Nanobody design against a DUF6318 family protein from Rothia

The target, a Rothia DUF6318 family protein or possibly one domain of it: PEEGYREKSIEGIRKTMDAWVKWTNYGIQVGDFTESRKYISSNFESELKGYKSFEDLYKRGGWIIDGIDNYVADGNPWSEDGETYFWKAYREWNYITLVEPTGEWHRDVNIQKDNDTWKFEFKYSDSSWKIVGCEQVDD

The starting nanobody, numbered sequentially along the chain: QVQLQESGGGLVQAGGSLRLSCAASGSIFSINQMGWYRQAPGKQRELVAVIGRKATYYADSVKGRFTISRDNAKNTVYLQMDSLRPEDTAVYYCNALILPPARLQYWGQGTQVTVSS

Predicted structure:
């Protein structure tokens, strides 16, 4: 991750998001989400459960095809209370295929044509930004 | 911890109709997509229909005959199946997808649909 990601600033949020996306894409390809977890609050339980699920797939001999996410920022981060910050981005992804060691597989495809906008929640603690949650929103 | 309860399967004559239901419970997270997949004996599980916030998708083999709908307040998805054919015979599985970046999926136990000639 870049050195500036620890700054309590808007740019620190952007660097944190960029680093987290890169490490999460890496984790999907190799089954190791150690770095991704560093950017995630312990309160973001669904994300942590997702990492565990992918890691367990790899541990039993499975793997993942594609599953790459890209996010395009929709404006600047904002806060109404100076403590919790929000940032919107368009999520770009095609599909993800989970393959079991038996060769059985399941594929999820992106069916969201015009509405794959996501709002992320950030909080600064322990000298770093953490992603606390996200939700799908309208443009 | 999310539990999916399917209902509405059964035996029906060709040309008939069935309505499947699937209620999701136990989730403290918003469920982004719900859908139906099916698996006939000896075949790979295949997508039937999926519904998200604003969009739906149907496999070509069911388009025009099946309709997916969702009651977001109840976290329940429905599949109205009309003009059923023997080749629609399969175990139908409900699916719920939570799309935080890491994609967390839940599956029901399946419900049998059998379409007789």
């Amino acid at each position: 991750p870049e050195e500036g990601y620890r700054e309590k600033s808007i740019e620190g949020i952007r660097k944190t998001m960029d680093a987290w996306v890169k490490w999460t894409n890496y984790g999907i390809q190799v089954g190791d989400f150690t770095e991704s977890r560093k950017y995630i609050s312990s309160n973001f339980e669904s994300e942590l459960k997702g990492y565990k699920s992918f890691e367990d797939l790899y541990k039993r001999g499975g793997w993942i095809i594609d599953g790459i996410d890209n996010y395009v920022a929709d404006g600047n981060p904002w806060s109404e209370d100076g403590e919790t910050y929000f940032w919107k981005a368009y999520r770009e992804w095609n599909y993800i295929t989970l393959v079991e060691p038996t060769g059985e597989w399941h594929r999820d495809v992106n069916i969201q044509k015009d509405n794959d906008t996501w709002k992320f929640e950030f909080k600064y603690s322990d000298s770093s930004w953490k992603i606390v949650g996200c939700e799908q929103v309208d443009d | 911890q999310v539990q999916l309860q399917e209902s509405g399967g059964g035996l029906v004559q060709a040309g008939g109709s069935l309505r499947l239901s699937c209620a999701a419970s136990g989730s403290i997270f918003s469920i982004n997509q719900m859908g139906w997949y099916r698996q006939a004996p000896g075949k790979q599980r295949e997508l039937v229909a999926v519904i998200g916030r604003k969009a739906t998708y149907y496999a070509d083999s069911v388009k025009g005959r099946f309709t997916i709908s969702r009651d977001n307040a109840k976290n329940t998805v429905y599949l109205q199946m009309d003009s059923l054919r023997p080749e629609d015979t399969a175990v139908y599985y409900c699916n719920a997808l939570i799309l935080p970046p890491a994609r967390l999926q839940y599956w029901g136990q399946g419900t049998q649909v059998t379409v007789s000639s």

Every structure and binding outcome here was predicted by computer, and none was measured.

1. K54R+L104I was a far poorer predicted binder than the starting design, our first incumbent. The binder's Lys54, in CDR2, had formed a salt bridge with target Asp138, while its Leu104, in CDR3, lay against a target helix at Ser46, Lys49 and Gly50. Both mutations looked conservative, yet the variant could not be placed reliably, and neither could be singled out.

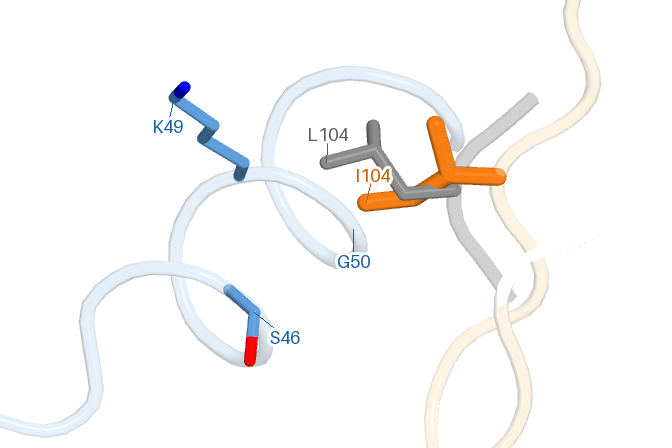
L104I beside target Ser46, Lys49 and Gly50, with the old side chain in gray, the new one in orange and target residues in blue. Here and below, any dashes link polar atoms that lie close in one sampled model; some don't hold up in repeat predictions, and the text doesn't count them.

2. With K54R+A102P, the modelled interface deteriorated. The binder's Arg54 rested on target Asn115 instead of pairing with Asp138. In CDR3, Pro102 reached target Phe54 but lost the backbone hydrogen bond that Ala102 had made to target Glu47, as expected of a residue with no amide hydrogen. Neighbouring Pro101 also lost its backbone bond to target Arg91.

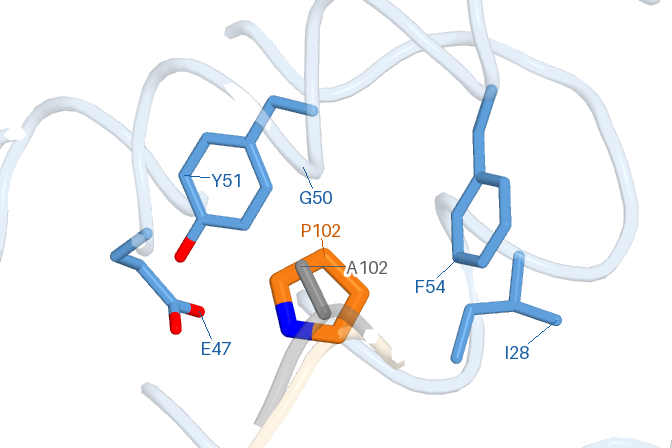
A102P among target Glu47, Gly50, Tyr51 and Phe54.

3. A102P alone was predicted to be roughly neutral. The proline only grazed target Phe54, giving up alanine's contacts with Glu47, Gly50 and Tyr51, and the contacts did not explain why that cost so little. The comparison did point to K54R as the liability in variant 2.

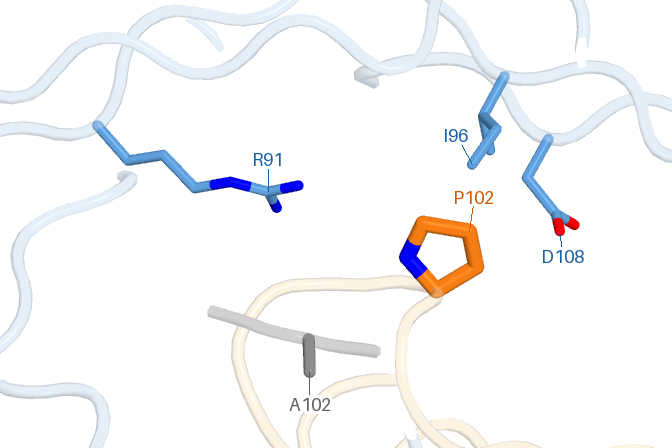
A102P with target Arg91, Ile96 and Asp108, the old binder overlaid on the new pose.

4. Q33R gave a far better predicted binder. In CDR1, Gln33 had simply leaned on target Ile111. Arginine, longer and positively charged, formed a salt bridge with target Asp108 and a hydrogen bond to the backbone of Val109. Framework Tyr37 gained a bond to the same strand at Arg107, and the binder's Asn32 and Tyr57 met target Trp118 and Val109, respectively. Anchoring this strand apparently outweighed some lost contacts at the binder's Pro100 and Pro101. This variant became the incumbent.

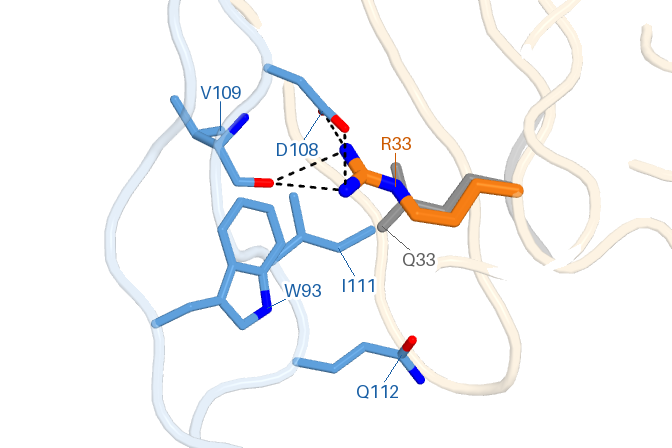
Q33R near target Asp108, Val109 and Ile111.

5. A102P, now on the Arg33 background, was predicted to be deleterious. The binder's Ala102 had touched target Glu47 and Gly50, and proline kept both while adding Tyr51 and Phe54. The extra packing did not account for the decline, though the rigid ring may have suited this loop arrangement less well.

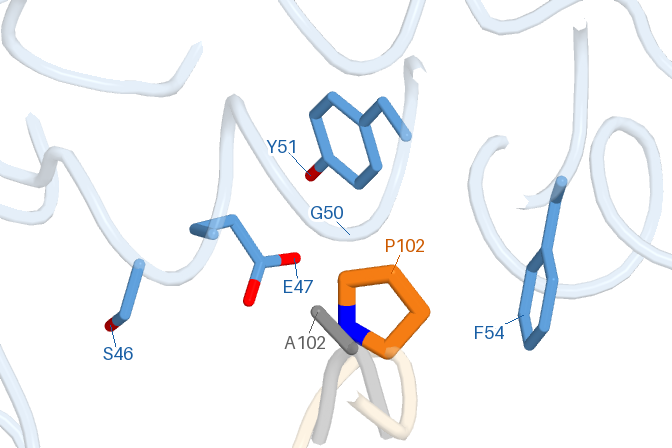
A102P against target Glu47, Gly50, Tyr51 and Phe54.

6. For K54R+A102P on the same incumbent, the modelled interface deteriorated sharply. The binder's Arg54 again traded the salt bridge with target Asp138 for contact with Asn115, and Pro102 sat against target Gly50, Tyr51 and Phe54. The drop exceeded that of proline alone, suggesting that keeping the positive charge was not enough when the ion pair was lost.

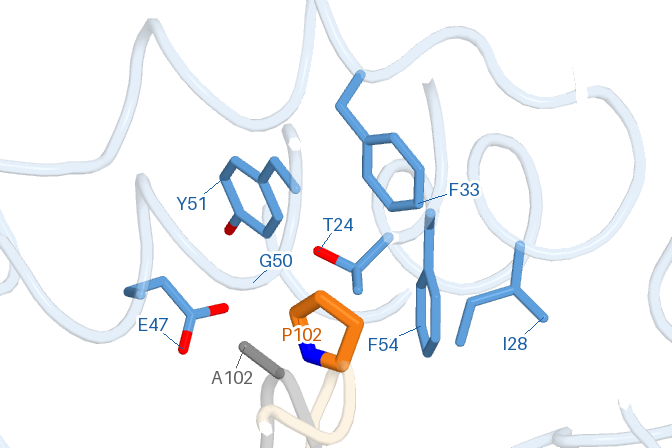
A102P near target Glu47, Gly50, Tyr51 and Phe54.

7. A102P+L104I was predicted to be strongly deleterious. Pro102 packed as in variant 5, and Ile104 touched the same target residues as leucine had, but the binder's Phe29 came away from target Glu45 and Ser46. Isoleucine branches close to the backbone and, at least alongside the proline, may have changed how the loops met this helix.

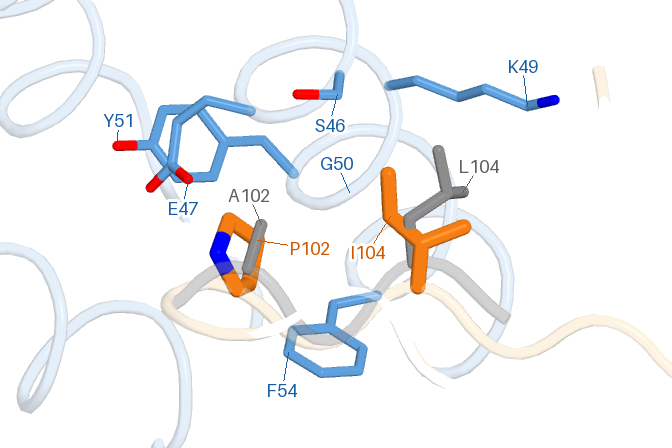
A102P+L104I along the target helix from Ser46 to Phe54.

8. P101L+R103I produced a much poorer predicted binder, with no dependable pose. In CDR3, Pro101 had rested on target Trp20, while Arg103 had paired with target Asp69 and lain across Phe54, Trp93 and Ile96. The variant removed a backbone constraint and a charge together, and either loss could have mattered.

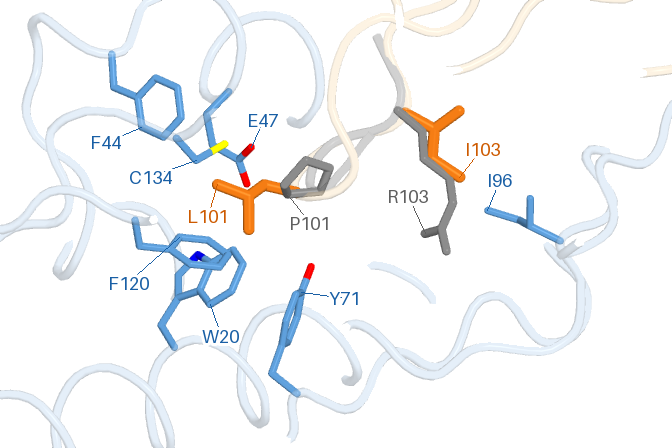
P101L+R103I with target residues including Trp20, Ile96 and Phe120.

9. The modelled interface deteriorated with P100Y. This CDR3 position packed against target Trp118 as either proline or tyrosine, so the larger ring found no new partner. Elsewhere, the binder's Gln105 lost its hydrogen bond to target His106, and its Arg103 left target Phe54. Proline may have been helping to hold the loop's shape.

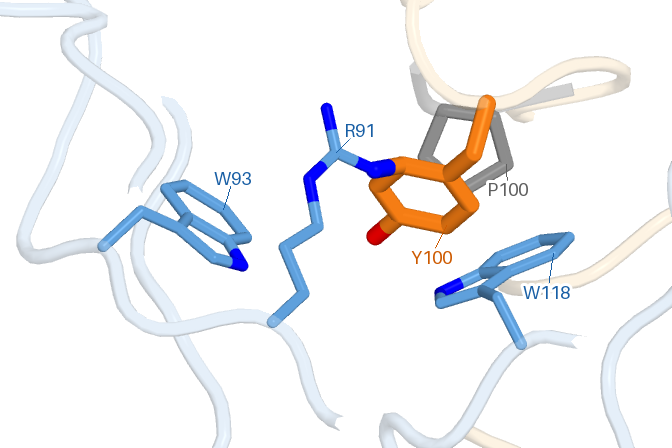
P100Y near target Arg91, Trp93 and Trp118.

10. A55G+L99G was predicted to be beneficial. In CDR2, Ala55 had touched target Ile111, whereas Gly55 made a backbone hydrogen bond to target Asp114. In CDR3, Leu99 had lacked a stable partner, and Gly99 merely brushed target Trp118, but the nearby Pro100, Pro101 and Arg103 gained contacts with target Arg91, Phe120 and Asp108, respectively. Glycine's backbone freedom may have let the loops settle, although neither mutation was tested alone. Both joined Arg33 in the new incumbent.

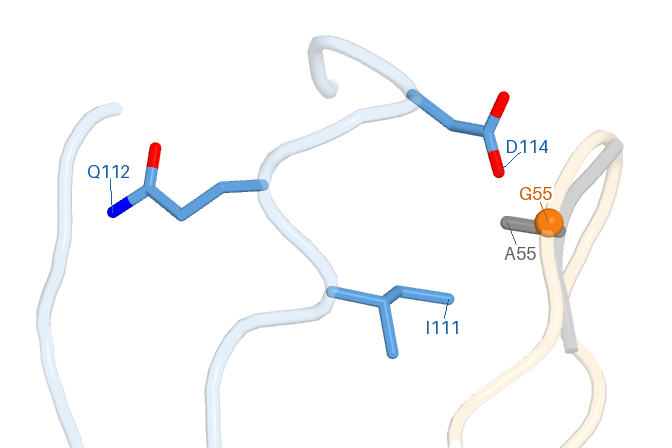
A55G beside target Ile111, Gln112 and Asp114.

11. I98D+L104I was a poorer predicted binder. In CDR3, Ile98 had only skimmed target Ser46, and aspartate found no lasting partner. Ile104 added target Gly50 to leucine's contact with Lys49, but the pose shifted: framework Gln44 lost its bond to the backbone of target Trp105, and framework Tyr37 exchanged packing on His106 for a bond to Asp108. Either mutation could have caused the move.

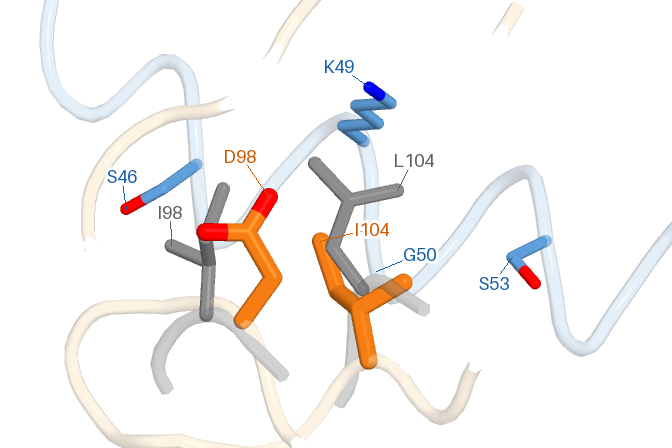
I98D+L104I near target Ser46, Lys49, Gly50 and Ser53.

12. Y57K was predicted to be highly deleterious, and no convincing complex emerged. The binder's Tyr57, in CDR2, had covered target Val109 and Ile111. A flat aromatic ring suits such a hydrophobic patch, and a flexible, charged lysine was presumably a poor substitute.

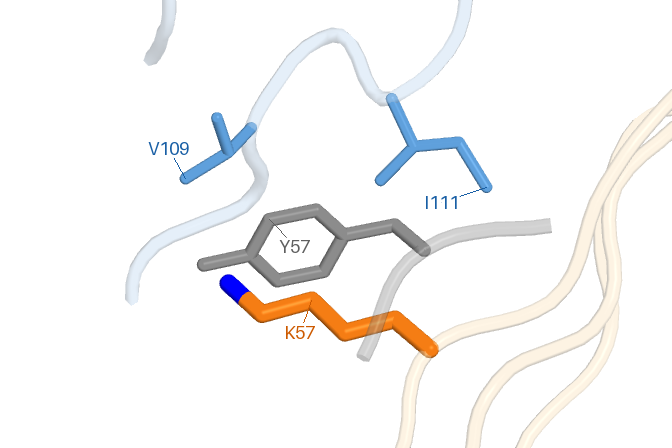
Y57K beside target Val109 and Ile111.

13. With Y58D+I98D, the modelled interface deteriorated. The binder's position 58, in CDR2, made no persistent target contact before or after, and position 98 still only skimmed target Ser46. However, the binder's Tyr57 lost target Ile111 and its Phe29 lost Glu45 and Ser46, which new polar contacts from its Arg53 and Arg103 did not offset. The aspartates may have disturbed the loops indirectly, or been unwelcome near an acidic target.

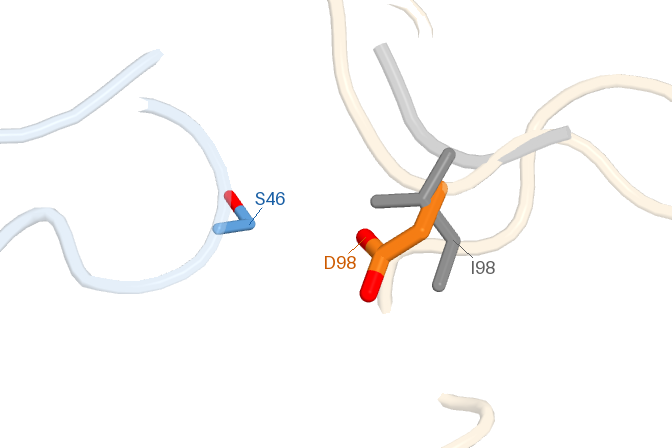
I98D near target Ser46.

14. V50T+L104Q made a far poorer predicted binder that could not be positioned with confidence. The binder's Val50, in CDR2, had packed against target Ile111, and its Leu104 against target Lys49. Both mutations put polar groups where hydrocarbon had been, a plausible cost that could not be divided between them.

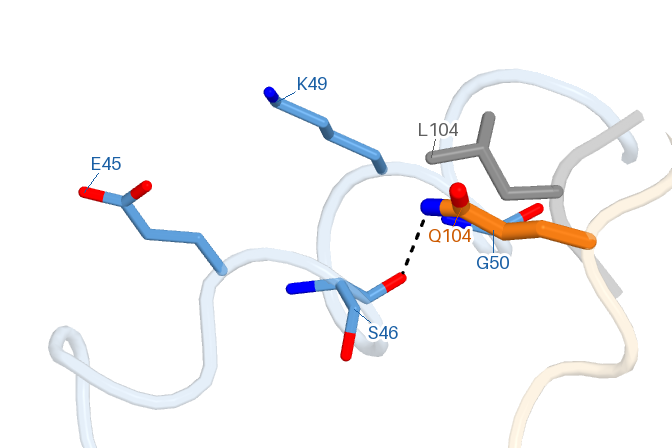
L104Q beside target Glu45, Ser46, Lys49 and Gly50.

15. R103Y left predicted binding essentially unchanged. Tyrosine kept the binder's packing on target Phe54, Ile96 and Asp108, replaced the salt bridge to Asp108 with a hydrogen bond, and removed a positive charge from beside target Arg91. The binder's Pro101 and Ala102 lost some packing. Gains and losses seemed to cancel, and the incumbent kept Arg103.

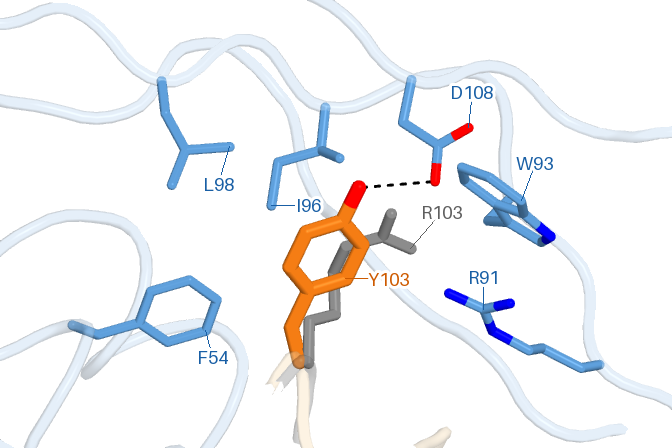
R103Y among target Phe54, Arg91, Ile96 and Asp108.

16. G52T+Y57K was predicted to be severely deleterious, yielding no reliable pose. In CDR2, Gly52 had just touched target Ile111, so threonine might have crowded the site. But removing the binder's Tyr57 from target Val109 and Ile111 had been enough for this outcome in variant 12, so the effect of threonine remained unknown.

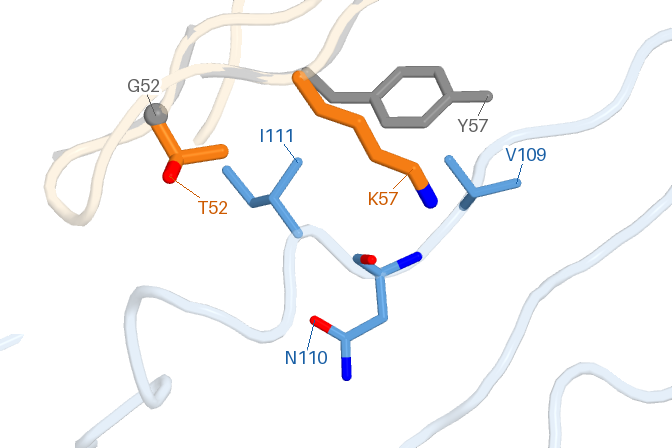
G52T+Y57K with target Val109, Asn110 and Ile111, the variant overlaid on the earlier design's pose.

17. N32L was a much poorer predicted binder, again without a trustworthy pose. The binder's Asn32, in CDR1, had packed against target Trp118. Leucine might have seemed a natural partner for tryptophan, and that contact alone did not explain the result. The small polar amide may have supported the loop next to Arg33.

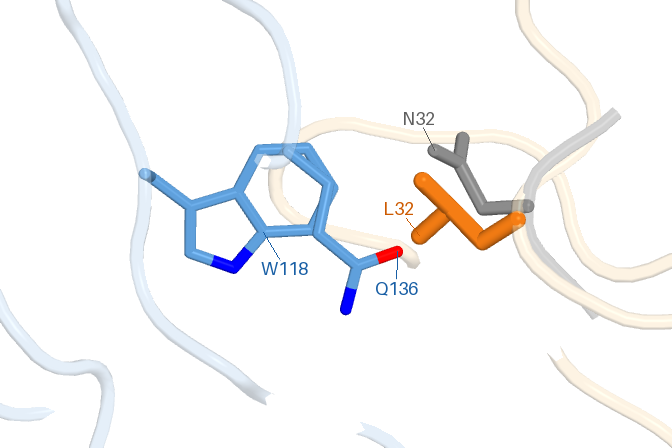
N32L near target Trp118 and Gln136.

The best design overall was variant 10, carrying Q33R+A55G+L99G. It was a far better predicted binder than the starting nanobody, and its interface was modelled with confidence.

Its sequence: QVQLQESGGGLVQAGGSLRLSCAASGSIFSINRMGWYRQAPGKQRELVAVIGRKGTYYADSVKGRFTISRDNAKNTVYLQMDSLRPEDTAVYYCNALIGPPARLQYWGQGTQVTVSS

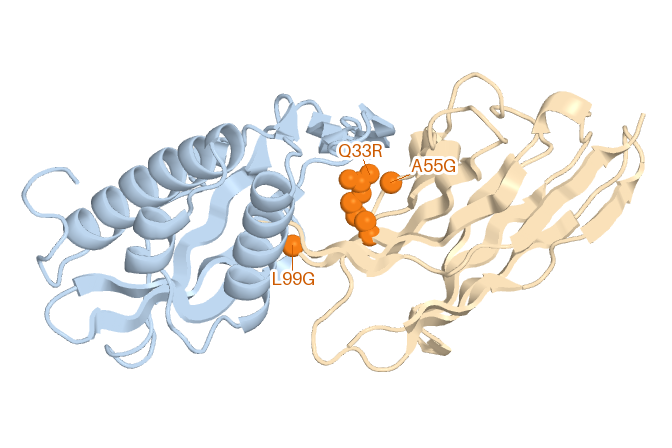
The final complex, with the target in pale blue, the binder in pale orange and side chains that differ from the start as orange spheres.

So what did this target want? Above all, the predictions favored engaging its strand from Trp105 to Ile111. That meant arginine at binder position 33 to pair with Asp108, aromatic Tyr57 and hydrophobic Val50 over the Val109 and Ile111 patch, and framework Gln44, Tyr37 and Trp107 along the strand's other end. Target Asp138 paired with the binder's Arg53 and Lys54, with lysine preferred over arginine at 54.

In CDR3, the models favored retaining Pro100 and Pro101 against target aromatics including Trp118, Trp20 and Phe120, and compact Ala102 against the helix, which the binder's Leu104 and Phe29 also touched. Position 103 accepted arginine or tyrosine, both able to pack and bond to target Asp108. Glycines at binder positions 55 and 99 were favored as a pair.

The predictions argued against lysine at binder position 57, leucine at 32, tyrosine at 100 and, once Arg33 was present, proline at 102. Every variant that replaced Leu104 or introduced aspartate at 98 also fared worse, though always with a second mutation. Extra contacts alone did not make a better predicted binder, and the largest gain came from a charge placed where it had a partner.